# Reviewing a nanobody interface on an anti-sigma factor antagonist

How can a nanobody's loops cover greasy side chains while also satisfying the charges and backbone groups beside them? That is the problem posed by this site on an anti-sigma factor antagonist from Flammeovirgaceae, where leucine and isoleucine lie among acidic and polar residues. All structures and binding changes here are computational predictions, not experimental observations.

Target: MSKVEVIQCDEGEFHVIKINGEVDAASSLEIDEVLEQVSKLFRNILVDCTGLTYISSAGIGVFTSRIDEWEEKGTSLVFFGMASNVETVFRILGLDQLLSIVTTIDEAKDLINGLQENS

Starting nanobody: EVQLLESGGGLVQPGGSLRLSCAASGRKLIRYILAWFRQAPGKERELVSEIYINGKTNYADSVKGRFTISRDNSKNTLYLQMNSLKPEDTAVYYCNAKTYIGNEYVDYWGQGTLVTVSS

Predicted complex (target, then binder):
Amino acid sequence: MSKVEVIQCDEGEFHVIKINGEVDAASSLEIDEVLEQVSKLFRNILVDCTGLTYISSAGIGVFTSRIDEWEEKGTSLVFFGMASNVETVFRILGLDQLLSIVTTIDEAKDLINGLQENS
Amino acid sequence: EVQLLESGGGLVQPGGSLRLSCAASGRKLIRYILAWFRQAPGKERELVSEIYINGKTNYADSVKGRFTISRDNSKNTLYLQMNSLKPEDTAVYYCNAKTYIGNEYVDYWGQGTLVTVSS
Repeated sequence: MSKVEVIQCDEGEFHVIKINGEVDAASSLEIDEVLEQVSKLFRNILVDCTGLTYISSAGIGVFTSRIDEWEEKGTSLVFFGMASNVETVFRILGLDQLLSIVTTIDEAKDLINGLQENS
Repeated sequence: EVQLLESGGGLVQPGGSLRLSCAASGRKLIRYILAWFRQAPGKERELVSEIYINGKTNYADSVKGRFTISRDNSKNTLYLQMNSLKPEDTAVYYCNAKTYIGNEYVDYWGQGTLVTVSS
């Protein structure tokens, strides 16, 4: 039973994936399907975590399994808006060293292509 | 965390070309905004060129059309191709990597490589 909602939208050059709710091994399958799709179509991806209330280590696997693919394709993917409990899971697993995680959407956009002045 | 080592500097005649390299270790360059800076004797360090995570580039007006920044993710190396060199390009050139850590913009610097343009 899925406890997650994934909403997609475009903001200029960026494709935004918003994750609402809880991500565990089962609910992460919906995210995995979205990631497979968007990785083929978009180069600038923002993951909006502002609605993400929980993530398990198993649920994070859908992101970690794709890190090599994103590096090879030159895909720019940045997470933002994590609550402290969610960010802690990423840190414990060492993923803050492998993934770009920032606080705000403006920081994420700036890291990707320097758009903090564009609104 | 990321360690940067520049090479490729030297003495070149006006109109000549050089290619600078910046080898990174410890972390993957693809996660950073990357730049070349230079510092001429008695002057402040100035931005020469930068490349964002998505590959978008910026150049100082003084080098546009003559310099090209690029990166090779498989070799974890940043490059600066410098053509049509002029005496005013004489400087120590520094590799720079930038990201956000804990809401703070963080810079990492190499030790620099000297470029001298003189007849």

Numbering is sequential along each chain, with no antibody scheme applied. At the start, the binder's CDR1 meets the target's Glu71, Gln97 and Leu98, and reaches Leu111. CDR2 runs along target residues 111 to 114 and touches Ser76, while CDR3 faces Val102, Thr103, Glu107 and Asp110. Each round mutates the parent, meaning the best binder so far, and is compared with it.

## 1. Tyr52Thr/Tyr105Arg

For Tyr52Thr/Tyr105Arg, the model expects binding to rise. In CDR2, Thr52 gives up the tyrosine's packing on the target's Gly114 but hydrogen bonds to the backbone of Ile112. In CDR3, Tyr105 only grazes the target's Asp110, whereas Arg105 rests against Leu115. Elsewhere, the binder's residues 53 and 54 lose backbone hydrogen bonds. Neither mutation can be credited alone, and both carry forward.

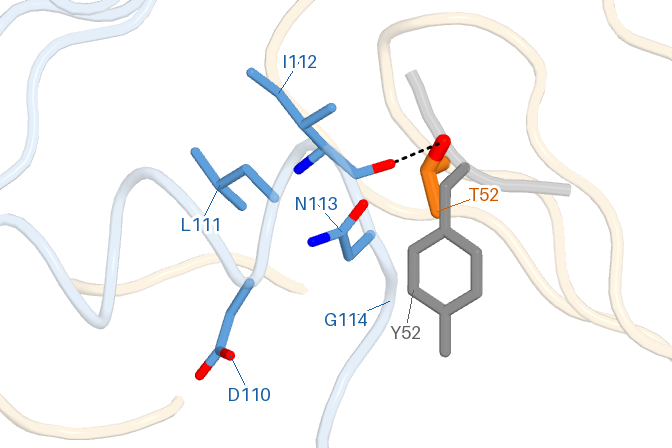
Tyr52Thr beside target residues Asp110 to Gly114, with the old side chain gray, the new one orange and the target's residues blue. Dashes in these pictures mark polar contacts in a single prediction; only those that persist from model to model count as bonds in the text.

## 2. Ile53Leu/Tyr100Asp

Carrying Ile53Leu/Tyr100Asp, the modelled complex appears far less stable than the parent's. No reliable binding mode emerges. In the parent, Ile53 lies against the target's Leu111 and Ile112, while Tyr100 packs on Glu107 and Asp110 and hydrogen bonds to the latter. An aspartate facing those acids could be repelled, though this pair does not isolate it.

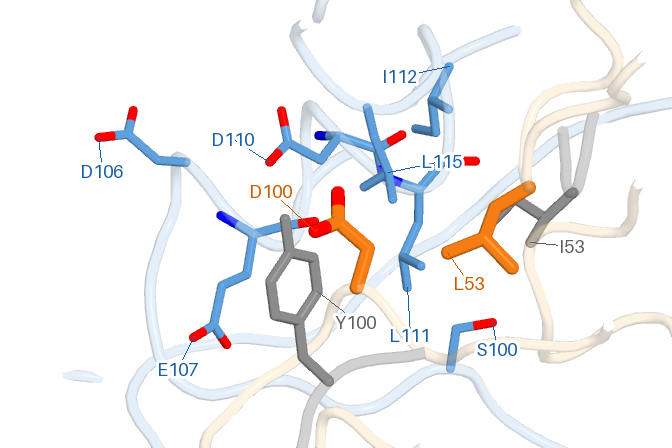
Ile53Leu/Tyr100Asp laid onto the parent's pose, near the target's Glu107, Asp110, Leu111 and Ile112.

## 3. Arg105Trp

The predicted affinity conferred by Arg105Trp trails the parent's by a wide margin. The model cannot place this variant with confidence. Arg105 contacts the target's Leu115, and a rigid, uncharged indole may be hard to accommodate where a flexible cation lies near acidic residues.

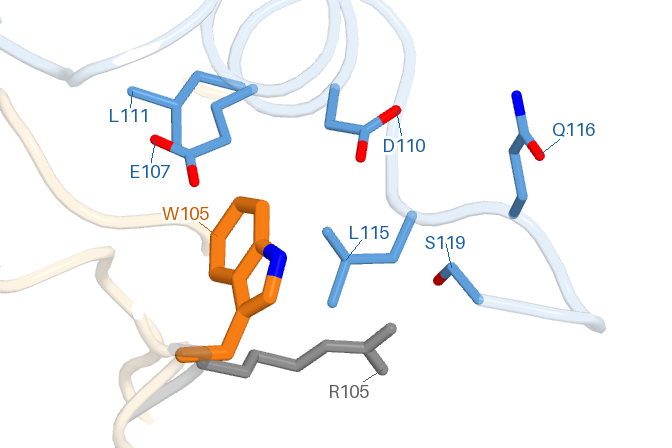
Arg105Trp superimposed on the parent's pose, near the target's Glu107, Asp110 and Leu115.

## 4. Ile53Arg

With Ile53Arg present, the binder's hold on the target is expected to loosen sharply. Again there is no dependable pose. Ile53 covers the target's Leu111 and Ile112 and pairs its backbone with that of Leu111, so arginine probably forces a charge into a nonpolar contact.

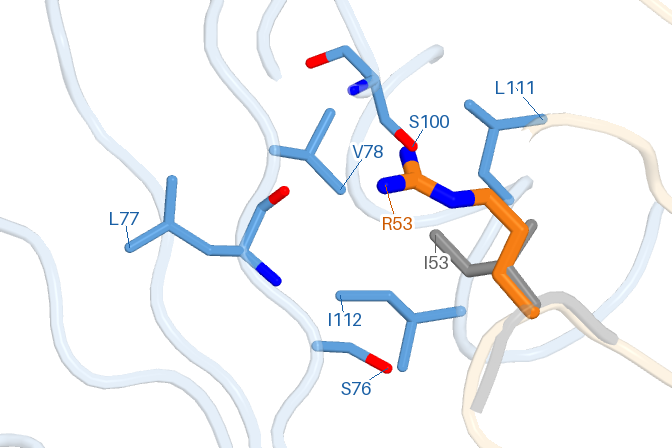
Ile53Arg overlaid on the parent's pose, among the target's Ser76, Val78, Leu111 and Ile112.

## 5. Ile30Leu

With Ile30Leu, the computed affinity stays about where it was. In CDR1, Ile30 only brushes the target's Gln97, Leu98 and Ser100. Leu30 settles against Leu98, while the binder's Asn54 stops packing on Ser76. Rearranging a peripheral hydrophobic side chain seems to matter little, and the parent stays.

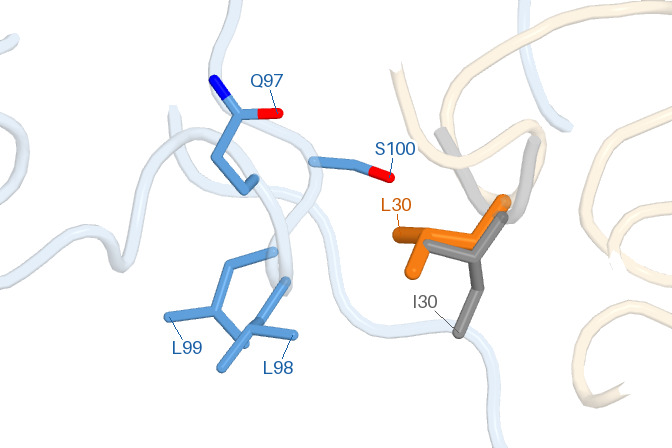
Ile30Leu next to the target's Gln97, Leu98, Leu99 and Ser100.

## 6. Arg31Leu

The Arg31Leu variant gains affinity in the prediction. Arg31 hydrogen bonds to the backbone of the target's Asp96 and Ile101 and contacts Ser100. Leu31 instead packs against Gln97, Leu98 and Leu99. Covering this leucine-rich patch apparently pays better than polar bonds that must compete with water. This variant becomes the parent.

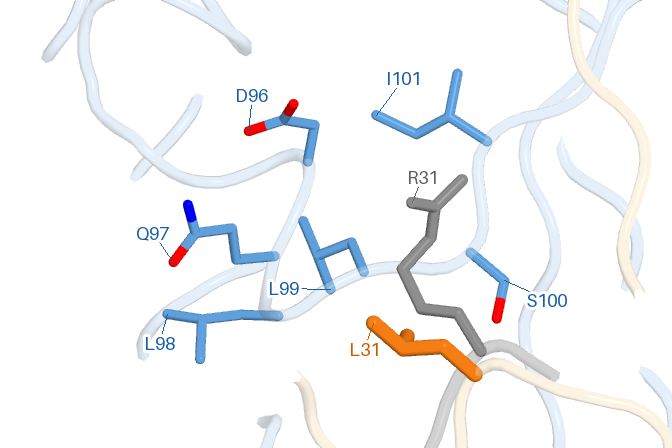
Arg31Leu along the target's segment from Asp96 to Ile101.

## 7. Tyr100Ile

For Tyr100Ile, the model expects binding to fall steeply. Ile100 still touches the target's Glu107 and reaches Leu115, but the tyrosine's packing and hydrogen bond with Asp110 disappear. The binder's Asn54 also lets go of Ser76. Together with round 2, this suggests that the position needs an aromatic ring with a hydrogen bond donor at its tip.

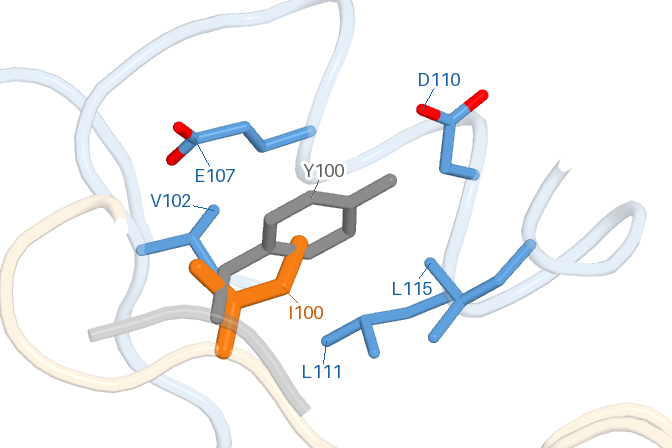
Tyr100Ile facing the target's Glu107, Asp110, Leu111 and Leu115.

## 8. Asn54Leu

Carrying Asn54Leu, the complex appears much less stable than the parent's in the model. In CDR2, Asn54 hydrogen bonds to the target's Asn44 and Ser76. Leu54 presses against both without bonding and keeps the contact with Ile112. A bulky hydrophobe may crowd these polar groups and screen them from water.

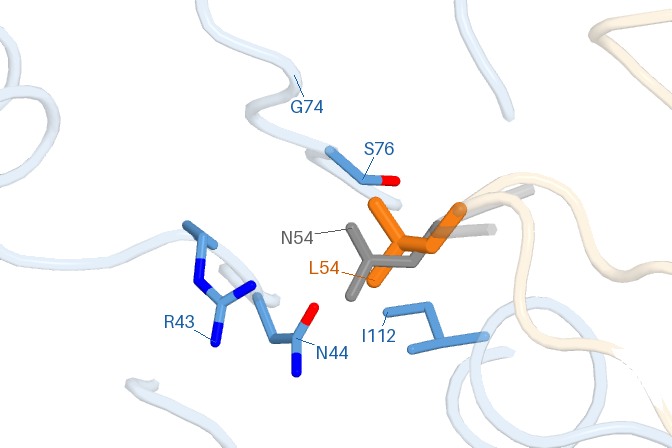
Asn54Leu near the target's Asn44, Ser76 and Ile112.

## 9. Asn103Gly

The affinity predicted for Asn103Gly exceeds the parent's. The binder's Asn103 packs on the target's Thr103, whereas Gly103 hydrogen bonds to it through the backbone. Glycine's freedom plausibly lets CDR3 turn to make this bond. The gain comes even though the binder's Asn54 loses its contacts with Ser76, and Gly103 is kept.

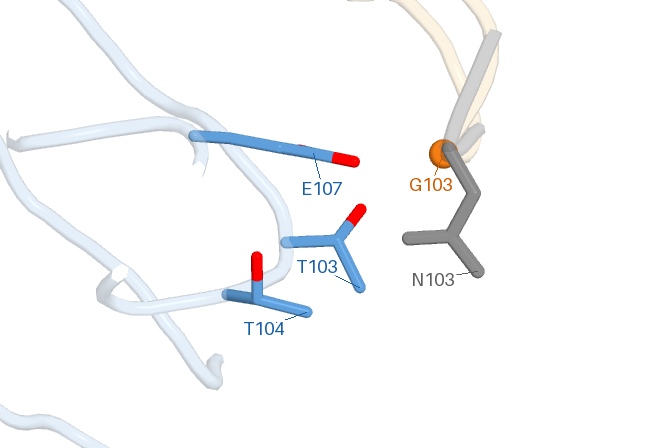
Asn103Gly beside the target's Thr103, Thr104 and Glu107.

## 10. Arg27Ser/Thr52Arg

Given Arg27Ser/Thr52Arg, the binder's modelled hold loosens. Ser27 retains little of the arginine's packing on the target's Gln97. Arg52 trades the threonine's bond to the Ile112 backbone for a salt bridge and a hydrogen bond with Asp110. Meanwhile, the binder's Ile33, Lys98 and Tyr100 all leave the target's Leu115. Lost packing may outweigh the new ion pair, but the two mutations cannot be separated.

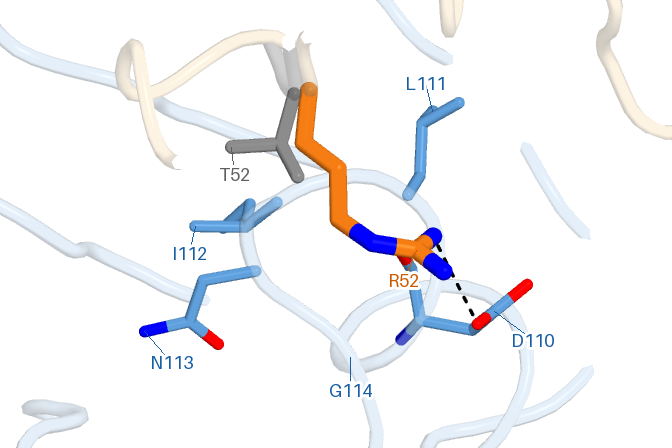
Thr52Arg against the target's Asp110, Ile112 and Asn113.

## 11. Lys56Glu/Gly102Gln

With Lys56Glu/Gly102Gln, the computed affinity falls a long way. In CDR2, Lys56 rests on the target's Asn113, whereas Glu56 sits close to the like-charged Glu13. In CDR3, Gln102 only skims the target's Arg91 and Thr103, adding little over glycine. Repulsion is a likely cause, although a stiffer CDR3 could contribute.

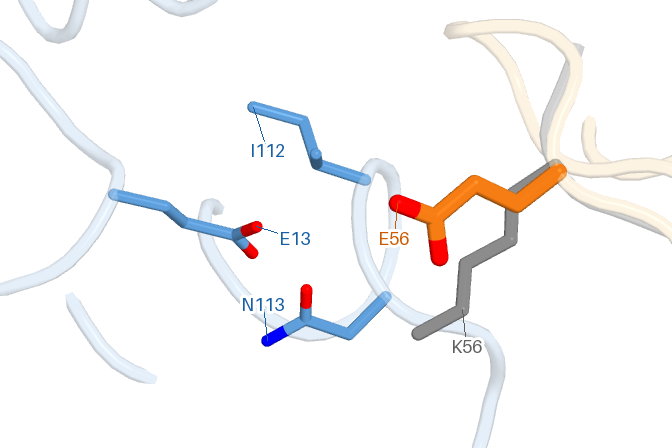
Lys56Glu near the target's Glu13, Ile112 and Asn113.

## 12. Ile33Trp

The Ile33Trp variant is predicted to lose much of its affinity. Ile33, in CDR1, packs on the target's Leu111 and Leu115, but Trp33 lies on Asp110 and Gly114 instead. The binder's Tyr100 picks up Leu111, yet it loses Leu115, as do Lys98 and Arg105. The indole appears too large to preserve the close aliphatic fit.

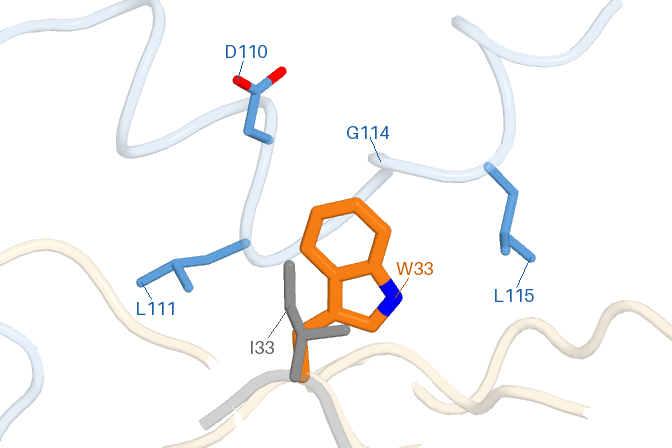
Ile33Trp among the target's Asp110, Leu111, Gly114 and Leu115.

## 13. Leu31Phe

For Leu31Phe, the model expects binding to fall. Leu31 now contacts the target's Gln97 and Leu99, and Phe31 adds Leu98 and Ser100. The contacts do not explain the decline, though a flat ring may fit the patch less well than leucine.

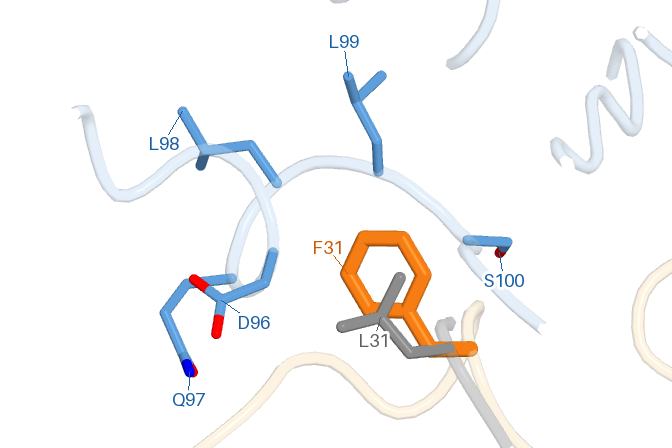
Leu31Phe over the target's Gln97, Leu98, Leu99 and Ser100.

## 14. Leu31Gln/Thr99Phe

Carrying Leu31Gln/Thr99Phe, the predicted complex appears far less stable than the parent's. No trustworthy pose is found. Gln31 puts a polar amide where leucine covers the target's Leu99, and Phe99 adds bulk in CDR3 where threonine scarcely meets the target's Leu111. Either could be responsible.

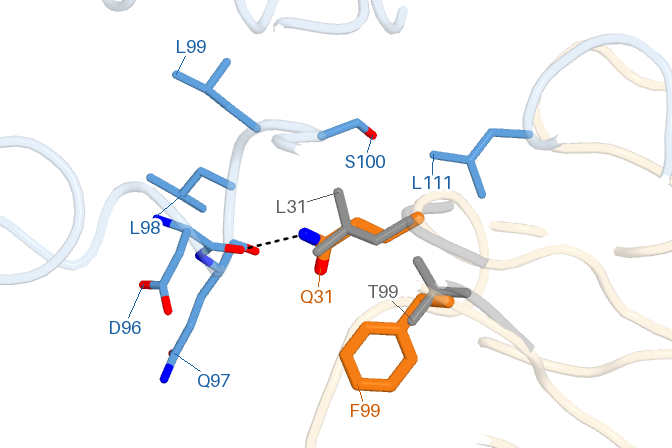
Leu31Gln/Thr99Phe with the target's Gln97, Leu98, Leu99 and Leu111.

## 15. Thr52Tyr/Ile53Leu

The computed affinity conferred by Thr52Tyr/Ile53Leu exceeds the parent's. The restored Tyr52 gives up the threonine's hydrogen bond but spreads across the target's Ile112, Asn113 and Gly114. Leu53 packs less widely than isoleucine, yet keeps the backbone pairing with Leu111 and adds backbone bonds to Ile112 and Ser76. The binder's Asn54 also pairs with the Ile112 backbone while losing its bond to Asn44.

CDR2 seems better aligned with the target's main chain, and both mutations carry forward. Leu53 is tolerated here, which points toward Asp100 as the problem in round 2, although the background differs.

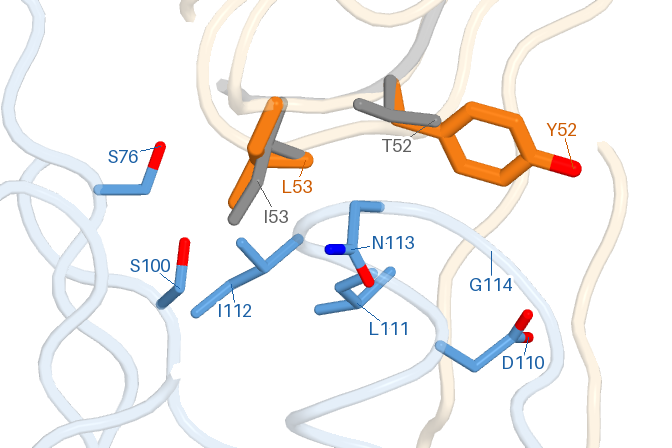
Thr52Tyr/Ile53Leu along the target's Ser76 and Leu111 to Gly114.

## 16. Asn54Ala

With Asn54Ala in place, the binder's grip is expected to hold about steady. Ala54 keeps the packing and backbone pairing with the target's Ile112 but loses the contacts with Ser76 and Asn113. Elsewhere, the binder's Lys28 reaches Glu71. The amide looks dispensable in this parent, so bulk may be the main difficulty in round 8. The parent is retained.

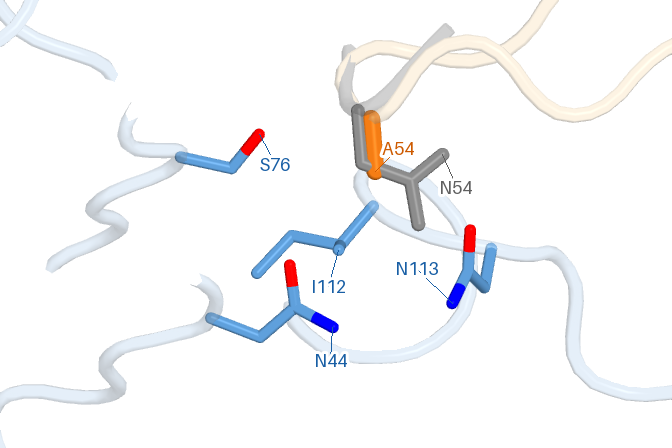
Asn54Ala near the target's Asn44, Ser76, Ile112 and Asn113.

## What this target wants from a binder

The best design comes from round 15 and carries Arg31Leu/Ile53Leu/Asn103Gly/Tyr105Arg relative to the start. It is predicted to bind far better than the starting nanobody, with a confidently modelled interface.

Final nanobody: EVQLLESGGGLVQPGGSLRLSCAASGRKLILYILAWFRQAPGKERELVSEIYLNGKTNYADSVKGRFTISRDNSKNTLYLQMNSLKPEDTAVYYCNAKTYIGGERVDYWGQGTLVTVSS

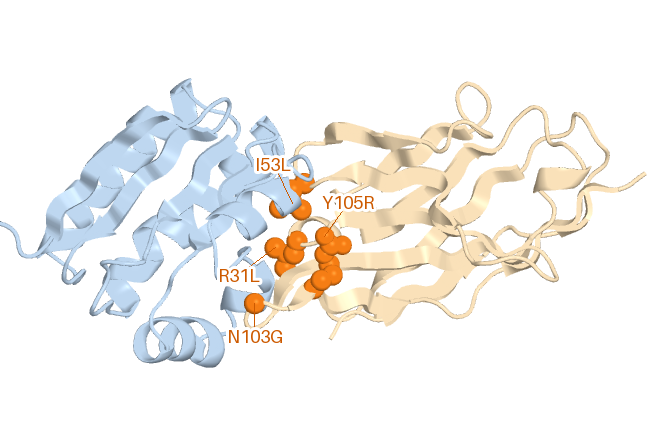
The whole final complex, with the target pale blue, the binder pale orange and side chains that differ from the start as orange spheres.

The predictions favor a CDR2 that pairs its backbone with the target's Leu111 and Ile112, with an aliphatic side chain at binder position 53 and a small or polar one at 54. Tyrosine and threonine each serve at 52, alongside different partner mutations. In CDR1, leucine at 31 suits the patch around the target's Leu99, and isoleucine at 33 suits Leu111. In CDR3, the model prefers Tyr100 bonded to the target's Asp110, and glycine at 103 offering its backbone to Thr103.

Positive charges complement the acids in the final model: the binder's Arg27, Lys28 and Arg105 form salt bridges with the target's Asp96, Glu71 and Asp110, respectively, though none is shown to be essential on its own.

The predictions argue against arginine at binder position 53, isoleucine at 100, and added bulk such as phenylalanine at 31, leucine at 54 or tryptophan at 33 or 105. Acids at 56 and 100 also look unfavorable, although each is tested only alongside another mutation.